# An antibody Fv against a putative YafO toxin

The target is the putative toxin of the YafO-YafN toxin-antitoxin system from Gammaproteobacteria.

Target sequence: MTRVFKARPILDALTEAEQHQLVSDFKSYKEGELPELFGRDVLYDHPMNLAAIKDEEVRHLHLGNADAPWPIWKAQFNRTSDKHLVYCCGDTHPDRYLLMAILTPSAHDKAKDNNVMSRLGTMAEKFKEIH

Starting antibody Fv: VH: EVQLVQSGAEVKKPGSSVKVSCKASGGISKDDIFSWVRQAPGQGLEWMGGIIVFDDETNYAQKFQGRVTITADESTSTAYMELSSLRSEDTAVYYCARKIRGSGNLLNSWGQGTLVTVSS VL: NFMLTQPHSVSESPGKTVTISCTRSSGDLLRRRVYWYQQRPGSAPTTVIYRGNRRPSGVPDRFSGSIDSSSNSASLTISGLKTEDEADYYCQSRDRSRRIRVFGGGTKLTVL

Predicted structure:
Amino acid sequence: MTRVFKARPILDALTEAEQHQLVSDFKSYKEGELPELFGRDVLYDHPMNLAAIKDEEVRHLHLGNADAPWPIWKAQFNRTSDKHLVYCCGDTHPDRYLLMAILTPSAHDKAKDNNVMSRLGTMAEKFKEIH
Amino acid sequence: EVQLVQSGAEVKKPGSSVKVSCKASGGISKDDIFSWVRQAPGQGLEWMGGIIVFDDETNYAQKFQGRVTITADESTSTAYMELSSLRSEDTAVYYCARKIRGSGNLLNSWGQGTLVTVSS
Amino acid sequence: NFMLTQPHSVSESPGKTVTISCTRSSGDLLRRRVYWYQQRPGSAPTTVIYRGNRRPSGVPDRFSGSIDSSSNSASLTISGLKTEDEADYYCQSRDRSRRIRVFGGGTKLTVL
Repeated sequence: MTRVFKARPILDALTEAEQHQLVSDFKSYKEGELPELFGRDVLYDHPMNLAAIKDEEVRHLHLGNADAPWPIWKAQFNRTSDKHLVYCCGDTHPDRYLLMAILTPSAHDKAKDNNVMSRLGTMAEKFKEIH
Repeated sequence: EVQLVQSGAEVKKPGSSVKVSCKASGGISKDDIFSWVRQAPGQGLEWMGGIIVFDDETNYAQKFQGRVTITADESTSTAYMELSSLRSEDTAVYYCARKIRGSGNLLNSWGQGTLVTVSS
Repeated sequence: NFMLTQPHSVSESPGKTVTISCTRSSGDLLRRRVYWYQQRPGSAPTTVIYRGNRRPSGVPDRFSGSIDSSSNSASLTISGLKTEDEADYYCQSRDRSRRIRVFGGGTKLTVL
């Protein structure tokens, strides 16, 4: 059964109502649905990414804009944005997920910030040791 | 605060049980994972089982399934391992080990070991 | 359900490099599940490598770990060997589905 956990940056960035909706959409997504505002979902696997981020298999999910959602026929991989949900899954329990941060605006540029990415890698490492 | 202190050596008869304690001086948190490892005289390390404190998930090596019980008590900051139906081959030093603490670095600390001697 | 095989002993001179292997008998050896422990005589073990290639605070950078997926093995490498490195070394890994952990048989490192 899908279980979703939230890191401090998520708790700080979103209202409780927004957190509830995000968690509900994320559970549906991992159970086979594609929420309207969920787009491209890929690993941070670029050679310039920190080893910690790559080693912990951290992913980013492109988030859409409710005011201008992607057309429903647009393939998920082609749904790109500059607002990214950063998350990982458990090691022993791969049906457990940690939502770590939302990088916005300019998520691509923020993913180049080694201080930010190092903290996210540490969060993922700790999560995978427990889960 | 990172010290694990185990209970003292014990001499037991075959068929009895032993319960070894492991007190964490800095306390136990939901981030902690405890393992119990033993070492018979002149032998290597043998993993017996462990507990993930977050949800009290216990896992035991097949060899010990049914004879070992591992618990953690946050209120007393103590982890326990109980081994029943003791035999002479259970004579060993028993270690507790903790893998995760709430700092920026993973700390892996080991208790000093508890000698359990099983003899008639 | 699986075994980890290590050489019984290895030896090398001070200043040289030694590699200790750890081969898994069945199932894939995943780097993030591999740990290395050092045990000096009469002492409790200490961790020198966790998650395959990470060093705890205080462990010298001459200790390193790696995985070779083609041989299904992990390696502990100690460069710039010092007499204080003389100890028994154990690898450990786990079974994903049962969360069972297994130690290798141990390797006695002698520094001559």

Numbering runs sequentially along each chain rather than following an antibody scheme. H: and L: mark the binder's heavy and light chains, and residues without a prefix belong to the target.

Much of the site is acidic, with D55, E56, E125 and E129 in helices and E57 and D91 in loops. These residues mostly face light-chain arginines. The heavy chain covers a more hydrophobic patch formed by F5, I130 and H131, near the basic strand residues R3 and R96.

Every structure and binding outcome here is predicted rather than measured. Each trial builds on the best design so far and is compared with it.

## The acidic loops and the hydrophobic patch

Trial 1 combines H:D31E, L:R32H, L:R33N and L:R96S, and is predicted to bind worse. In the starting design, H:D31 rests against I130, L:R32 forms salt bridges with E57 and D91, and L:R33 also pairs with D91. The variant cannot be placed reliably, but removing three arginines beside an acidic surface plausibly costs electrostatic attraction.

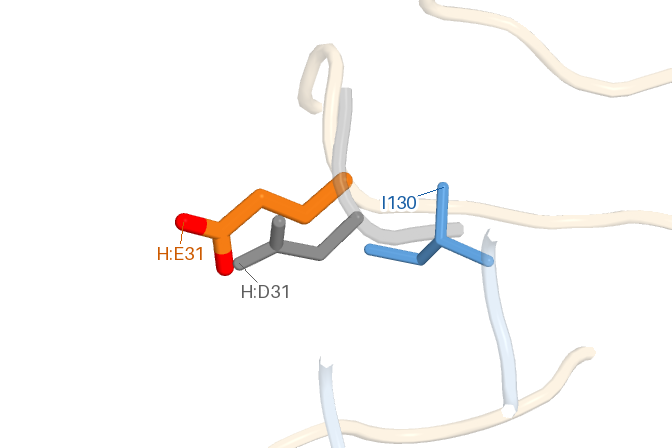
H:D31E is shown near I130 with the variant laid onto the earlier pose, the old side chain in gray, the new one in orange and the target in blue. Throughout, dashed lines are the polar contacts of just the one model drawn; only those that persist from model to model count as bonds in the text.

With H:F54H and H:S103I in trial 2, the modelled interaction gets weaker. H:F54 normally lies against F5, I130 and H131, while H:S103 has no stable contact. A more polar histidine may suit that patch poorly, though no dependable pose emerges to confirm it.

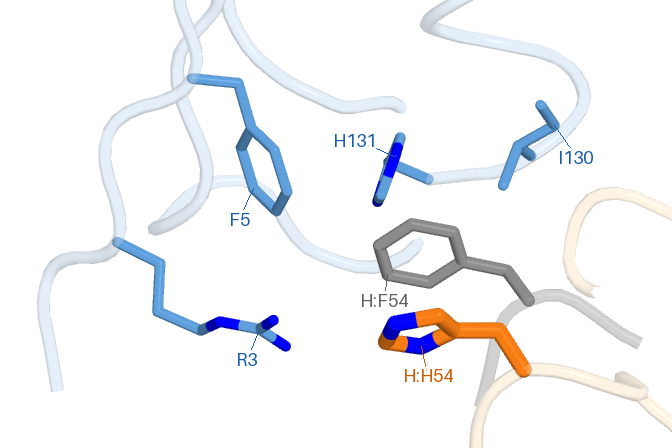
H:F54H, overlaid on the earlier pose, is shown with R3, F5, I130 and H131.

Trial 3, H:E57L with H:G104E, is expected to give a weaker binder. Leucine cannot reproduce the hydrogen bond from H:E57 to H93, and a glutamate replacing the glycine that grazes T122 adds negative charge near an acidic helix. Either could matter, since the variant's placement is uncertain.

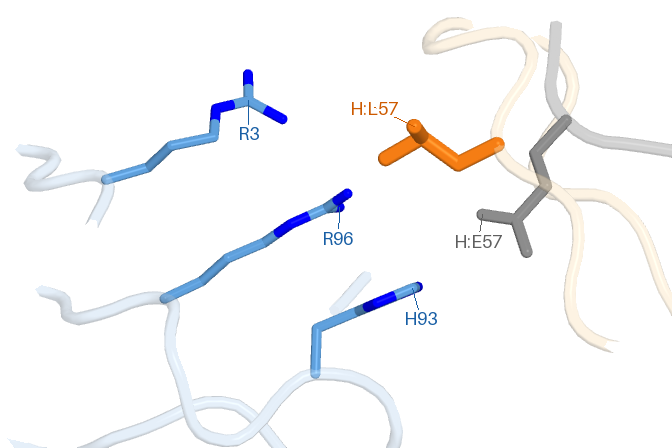
H:E57L is shown with R3, H93 and R96.

Trial 4 pairs H:F54L with H:S103R and is predicted to bind worse. Leucine keeps H:54 hydrophobic but may fit the F5 patch less well than the ring does. With no trustworthy pose, the arginine's part is unknown, and the starting design remains the best so far.

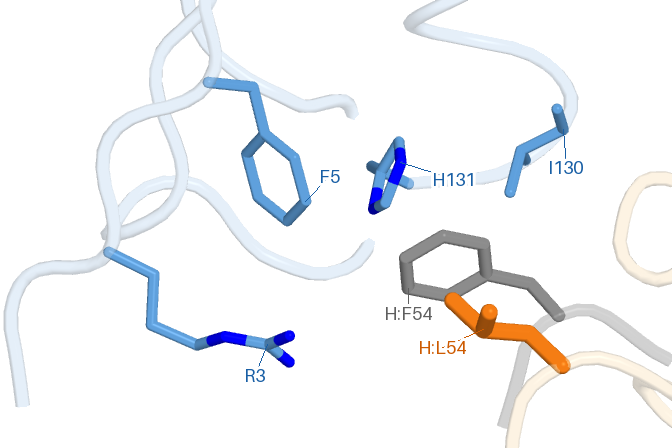
H:F54L, overlaid on the earlier pose, appears beside R3, F5, I130 and H131.

## The helix around E129

Trial 5 introduces H:K99I and H:R101F, and the modelled interaction gets stronger. Neither original CDR-H3 residue holds a steady contact. Now H:F101 lies against K126 and E129, and H:I99 brushes E129. Lysine and glutamate have nonpolar stems beneath their charged tips, which probably give the ring a useful surface. Elsewhere, H:I33 reaches I130 and L:R101 gains a salt bridge with E129. Both substitutions carry forward.

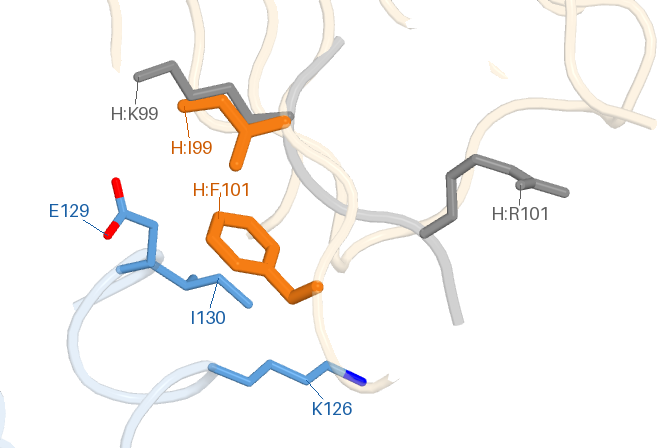
H:R101F and H:K99I are shown with K126, E129 and I130, with the old binder laid onto the new pose.

After H:I33F and L:N53S in trial 6, predicted binding is about the same. The phenylalanine keeps isoleucine's contact with I130 but leaves E129, and the serine loses a faint touch on D55. New salt bridges from CDR-H2 to R3 and R96 may offset packing lost elsewhere. Neither substitution is kept.

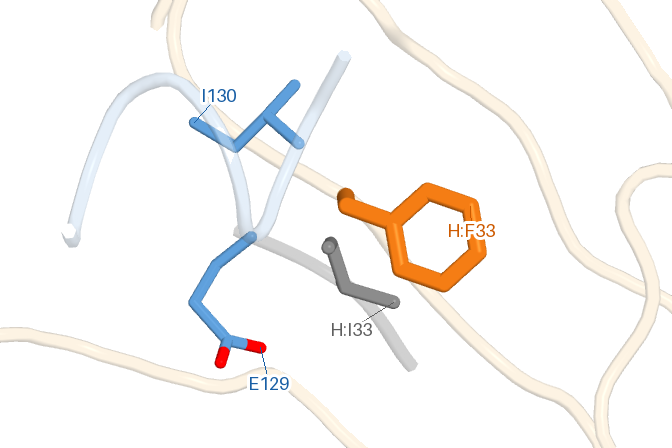
H:I33F is shown with E129 and I130.

Trial 7, H:I33K with L:R99S, leaves the modelled interaction essentially unchanged and is set aside. Lysine still touches I130, presumably through its stem. Serine gives up the arginine's hydrogen bonds to the backbone of I130 and H131, so these seem dispensable or balanced by gains at R96 and E129.

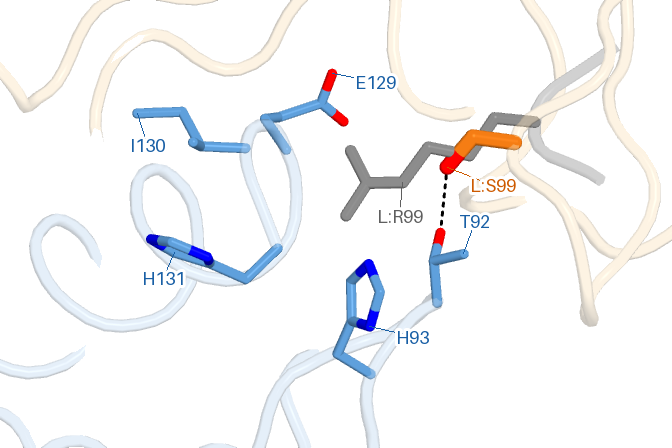
L:R99S is shown with T92, H93, E129, I130 and H131.

Trial 8 combines H:I33F and H:F101W, and is expected to bind about equally well. H:F33 again contacts I130, while tryptophan keeps K126 and trades E129 for T122 and E125. This helix apparently accommodates a larger ring without rewarding it, and the pair is not retained.

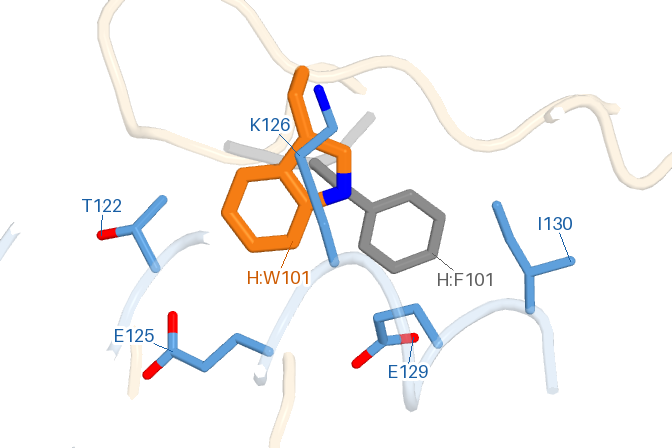
H:F101W is shown with T122, E125, K126, E129 and I130.

## The D91 loop and the F5 patch

In trial 9, H:E57T, H:G102V, L:L29I and L:R94K make little difference to predicted binding. Threonine hydrogen-bonds to R96, whereas glutamate reaches H93. Lysine preserves the salt bridge to D91 but drops the bond to T92, suggesting that charge is the main requirement there. The other two positions stay off the target, and nothing carries forward.

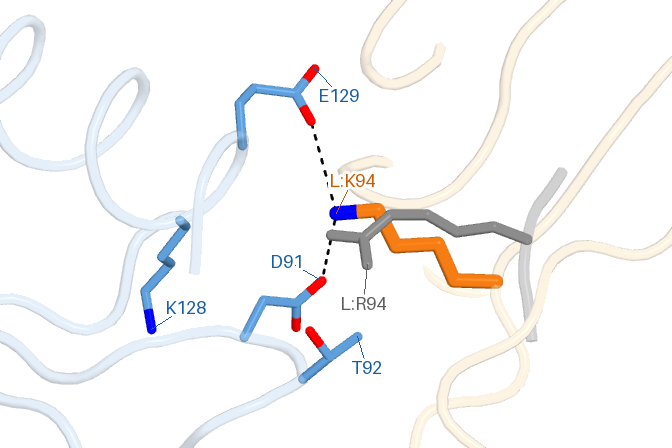
L:R94K is shown with D91, T92, K128 and E129.

Trial 10 makes L:R32K and L:R96Q, and the modelled interaction holds level. The lysine exchanges salt bridges with E57 and D91 for a hydrogen bond to the D55 backbone. Glutamine replaces a glancing contact with a bond to the D91 backbone, perhaps compensating. The best design so far keeps both arginines.

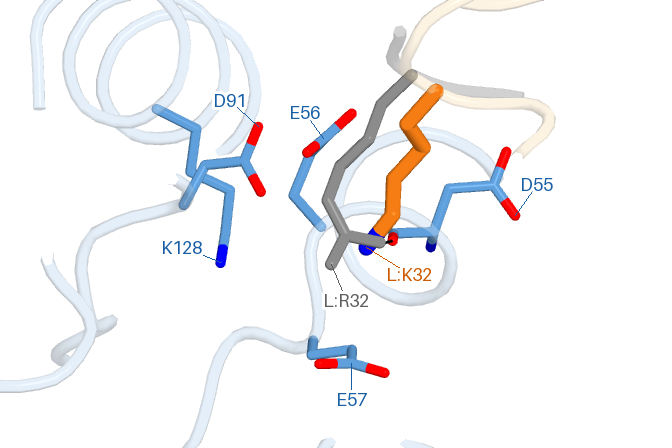
L:R32K is shown with D55, E56, E57, D91 and K128.

With H:F54L and H:F101I, trial 11 is expected to yield a weaker binder. Leucine only skims F5, I130 and H131, and isoleucine contacts E125 and E129 but leaves K126. Losing the two rings probably loosens packing by more than the new salt bridges elsewhere can repay.

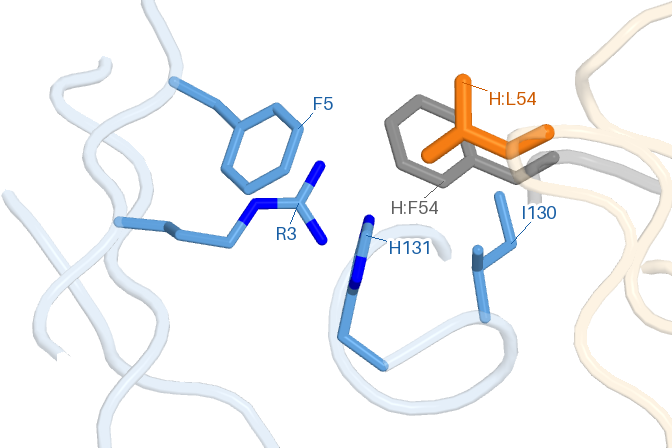
H:F54L is shown with R3, F5, I130 and H131.

Trial 12 brings together H:G102I, L:R33G, L:R96Y and L:R101W, and is predicted to bind far worse. Three arginines disappear, including L:R33, which pairs with D91, and L:R101, which pairs with E129. No reliable complex emerges, but lost charge complementarity is a likely cause, as in trial 1.

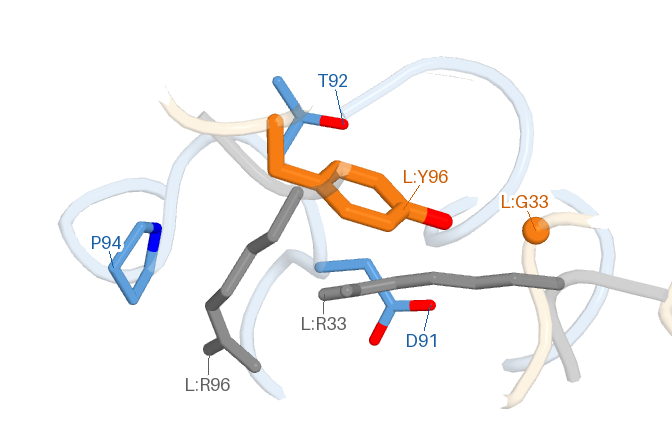
L:R96Y and L:R33G are shown with D91, T92 and P94.

For H:F54Y and L:R96K in trial 13, the modelled interaction gets weaker. Tyrosine meets the same residues as phenylalanine, and lysine loses only a marginal touch on D91. The contacts do not explain this result.

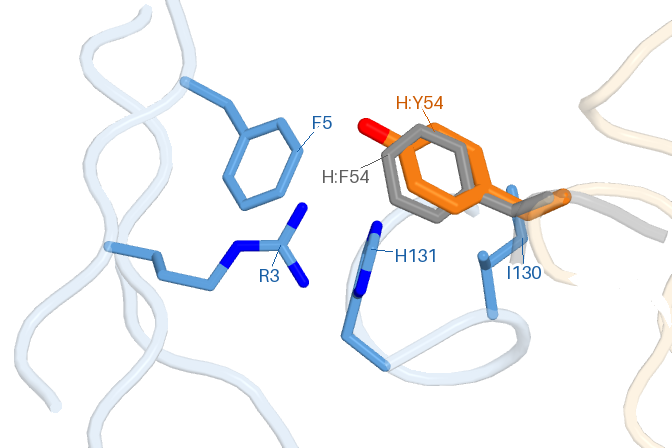
H:F54Y is shown with R3, F5, I130 and H131.

Trial 14 combines H:I33F, H:F54I, L:D28S and L:R94K, and is predicted to bind far better. H:F33 keeps only I130 and H:I54 only F5, while nearby H:D55 and H:E57 gain salt bridges to R3 and R96, respectively. L:K94 holds D91 and moves its hydrogen bond from T92 to the K128 backbone. L:D28S makes no steady contact but removes a negative charge from a loop facing acidic residues.

H:I33F and L:R94K have each appeared without a net gain, so the other two substitutions, or the combination, may be responsible. All four carry forward.

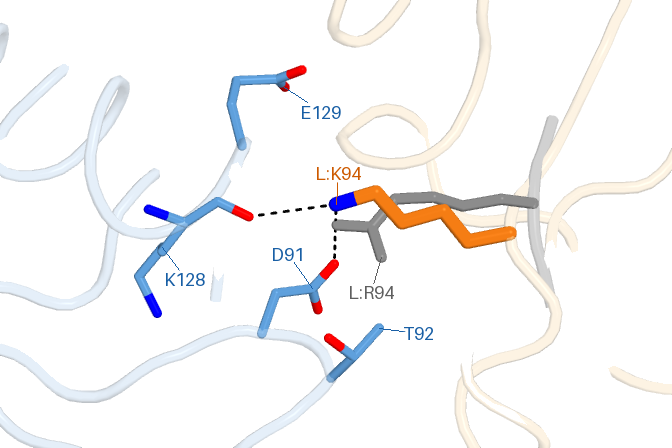
L:R94K appears beside D91, T92, K128 and E129.

## CDR-H2, CDR-L2 and their partners

Trial 15 makes H:F34I, H:I54L, H:I99T and H:L107Y, giving what is expected to be a weaker binder. Leucine still meets F5, but threonine only grazes E129, against which H:I99 now packs. H:34 and H:107 remain off the target. L:R51 also loses its packing against E129, and L:R32 approaches the like-charged K128, so a poorer fit along this helix may contribute.

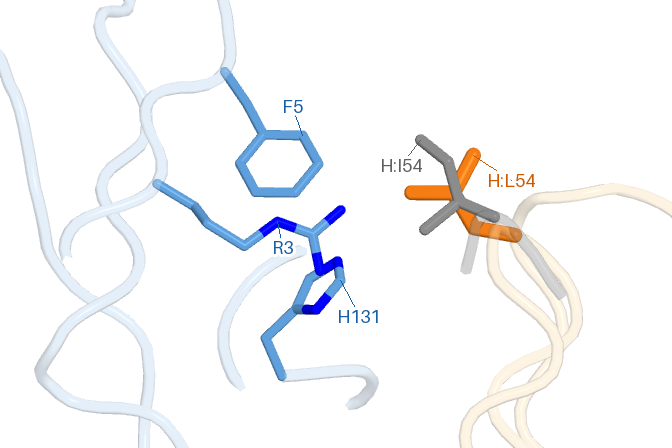
H:I54L is shown with R3, F5 and H131.

With H:I54F and L:R51H in trial 16, the modelled interaction gets weaker. The restored ring touches R3 and F5. Histidine, usually neutral, offers hydrogen bonds to E125 and E129 in place of arginine's salt bridges with E56 and E129. Lost charge is a plausible cause, although it cannot be separated from the change at H:54.

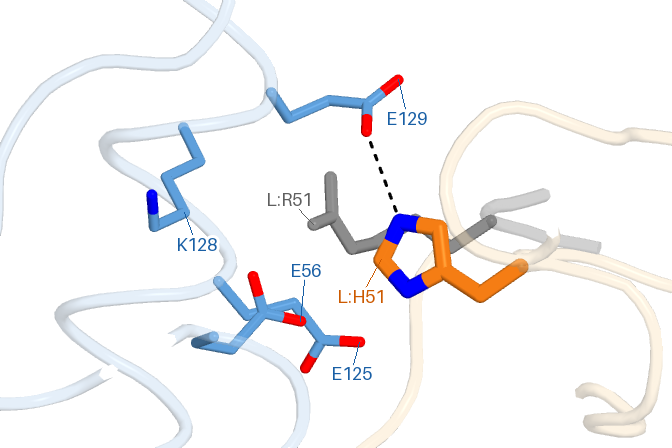
L:R51H is shown with E56, E125, K128 and E129.

Trial 17 pairs H:D56G with H:E57T and is predicted to bind better. Threonine hydrogen-bonds to R96, replacing glutamate's salt bridge there and its contacts with H93. H:56 has no stable contact before or after, but H:I52 now reaches H131 and L:R32 pairs with D91. Glycine may let the loop settle differently, and shedding two negative charges may suit an acidic site. Both substitutions are kept.

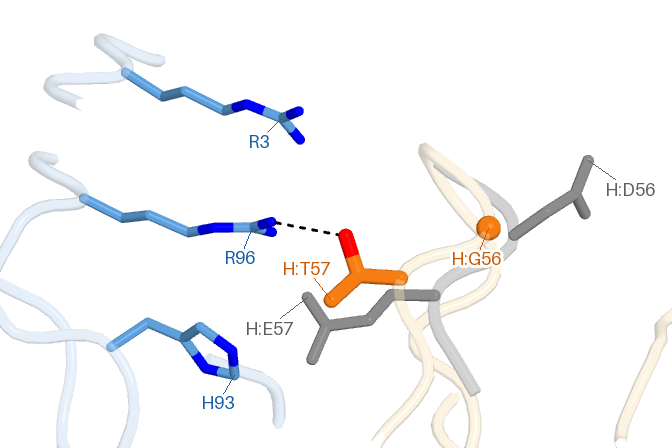
H:E57T and H:D56G are shown with R3, H93 and R96.

## The whole interface

The design from trial 17 is the best overall and is predicted to bind far better than the start, with a confidently modelled interface. It carries H:I33F, H:F54I, H:D56G, H:E57T, H:K99I, H:R101F, L:D28S and L:R94K.

Final sequence: VH: EVQLVQSGAEVKKPGSSVKVSCKASGGISKDDFFSWVRQAPGQGLEWMGGIIVIDGTTNYAQKFQGRVTITADESTSTAYMELSSLRSEDTAVYYCARIIFGSGNLLNSWGQGTLVTVSS VL: NFMLTQPHSVSESPGKTVTISCTRSSGSLLRRRVYWYQQRPGSAPTTVIYRGNRRPSGVPDRFSGSIDSSSNSASLTISGLKTEDEADYYCQSKDRSRRIRVFGGGTKLTVL

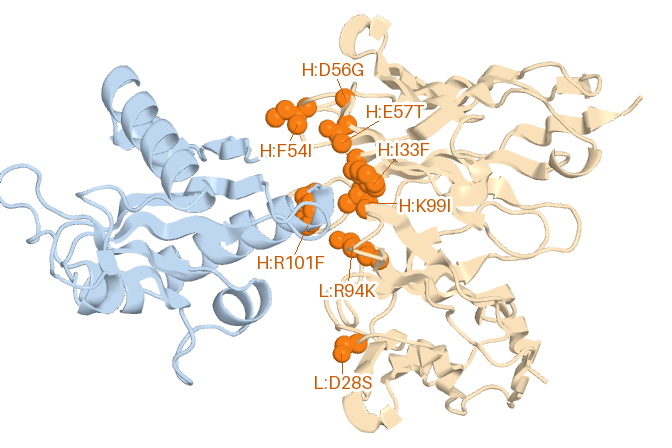
The final complex is shown with the target in pale blue, the binder in pale orange and the side chains that differ from the start as orange spheres.

The predictions favor a positively charged light chain over the acidic surface. L:R32, L:R33, L:K94 and L:R96 surround D91, L:R31 pairs with D55, and L:R51 engages E56, E125 and E129, with L:R54 also at E125.

On the heavy chain, they favor an aromatic ring at H:101 against K126 and E129, accompanied by isoleucine at H:99. H:33 tolerates several side chains that offer nonpolar surface to I130. The best combination places isoleucine at H:54 against F5, aspartate at H:55 against R3 and R96, and glycine at H:56 beside a threonine that hydrogen-bonds to R96.

The predictions argue against stripping several arginines from around D91 and E129, putting histidine at L:51, or using histidine, leucine or tyrosine at H:54. Because every substitution arrives with others, these preferences are firmer for the combinations than for any single residue.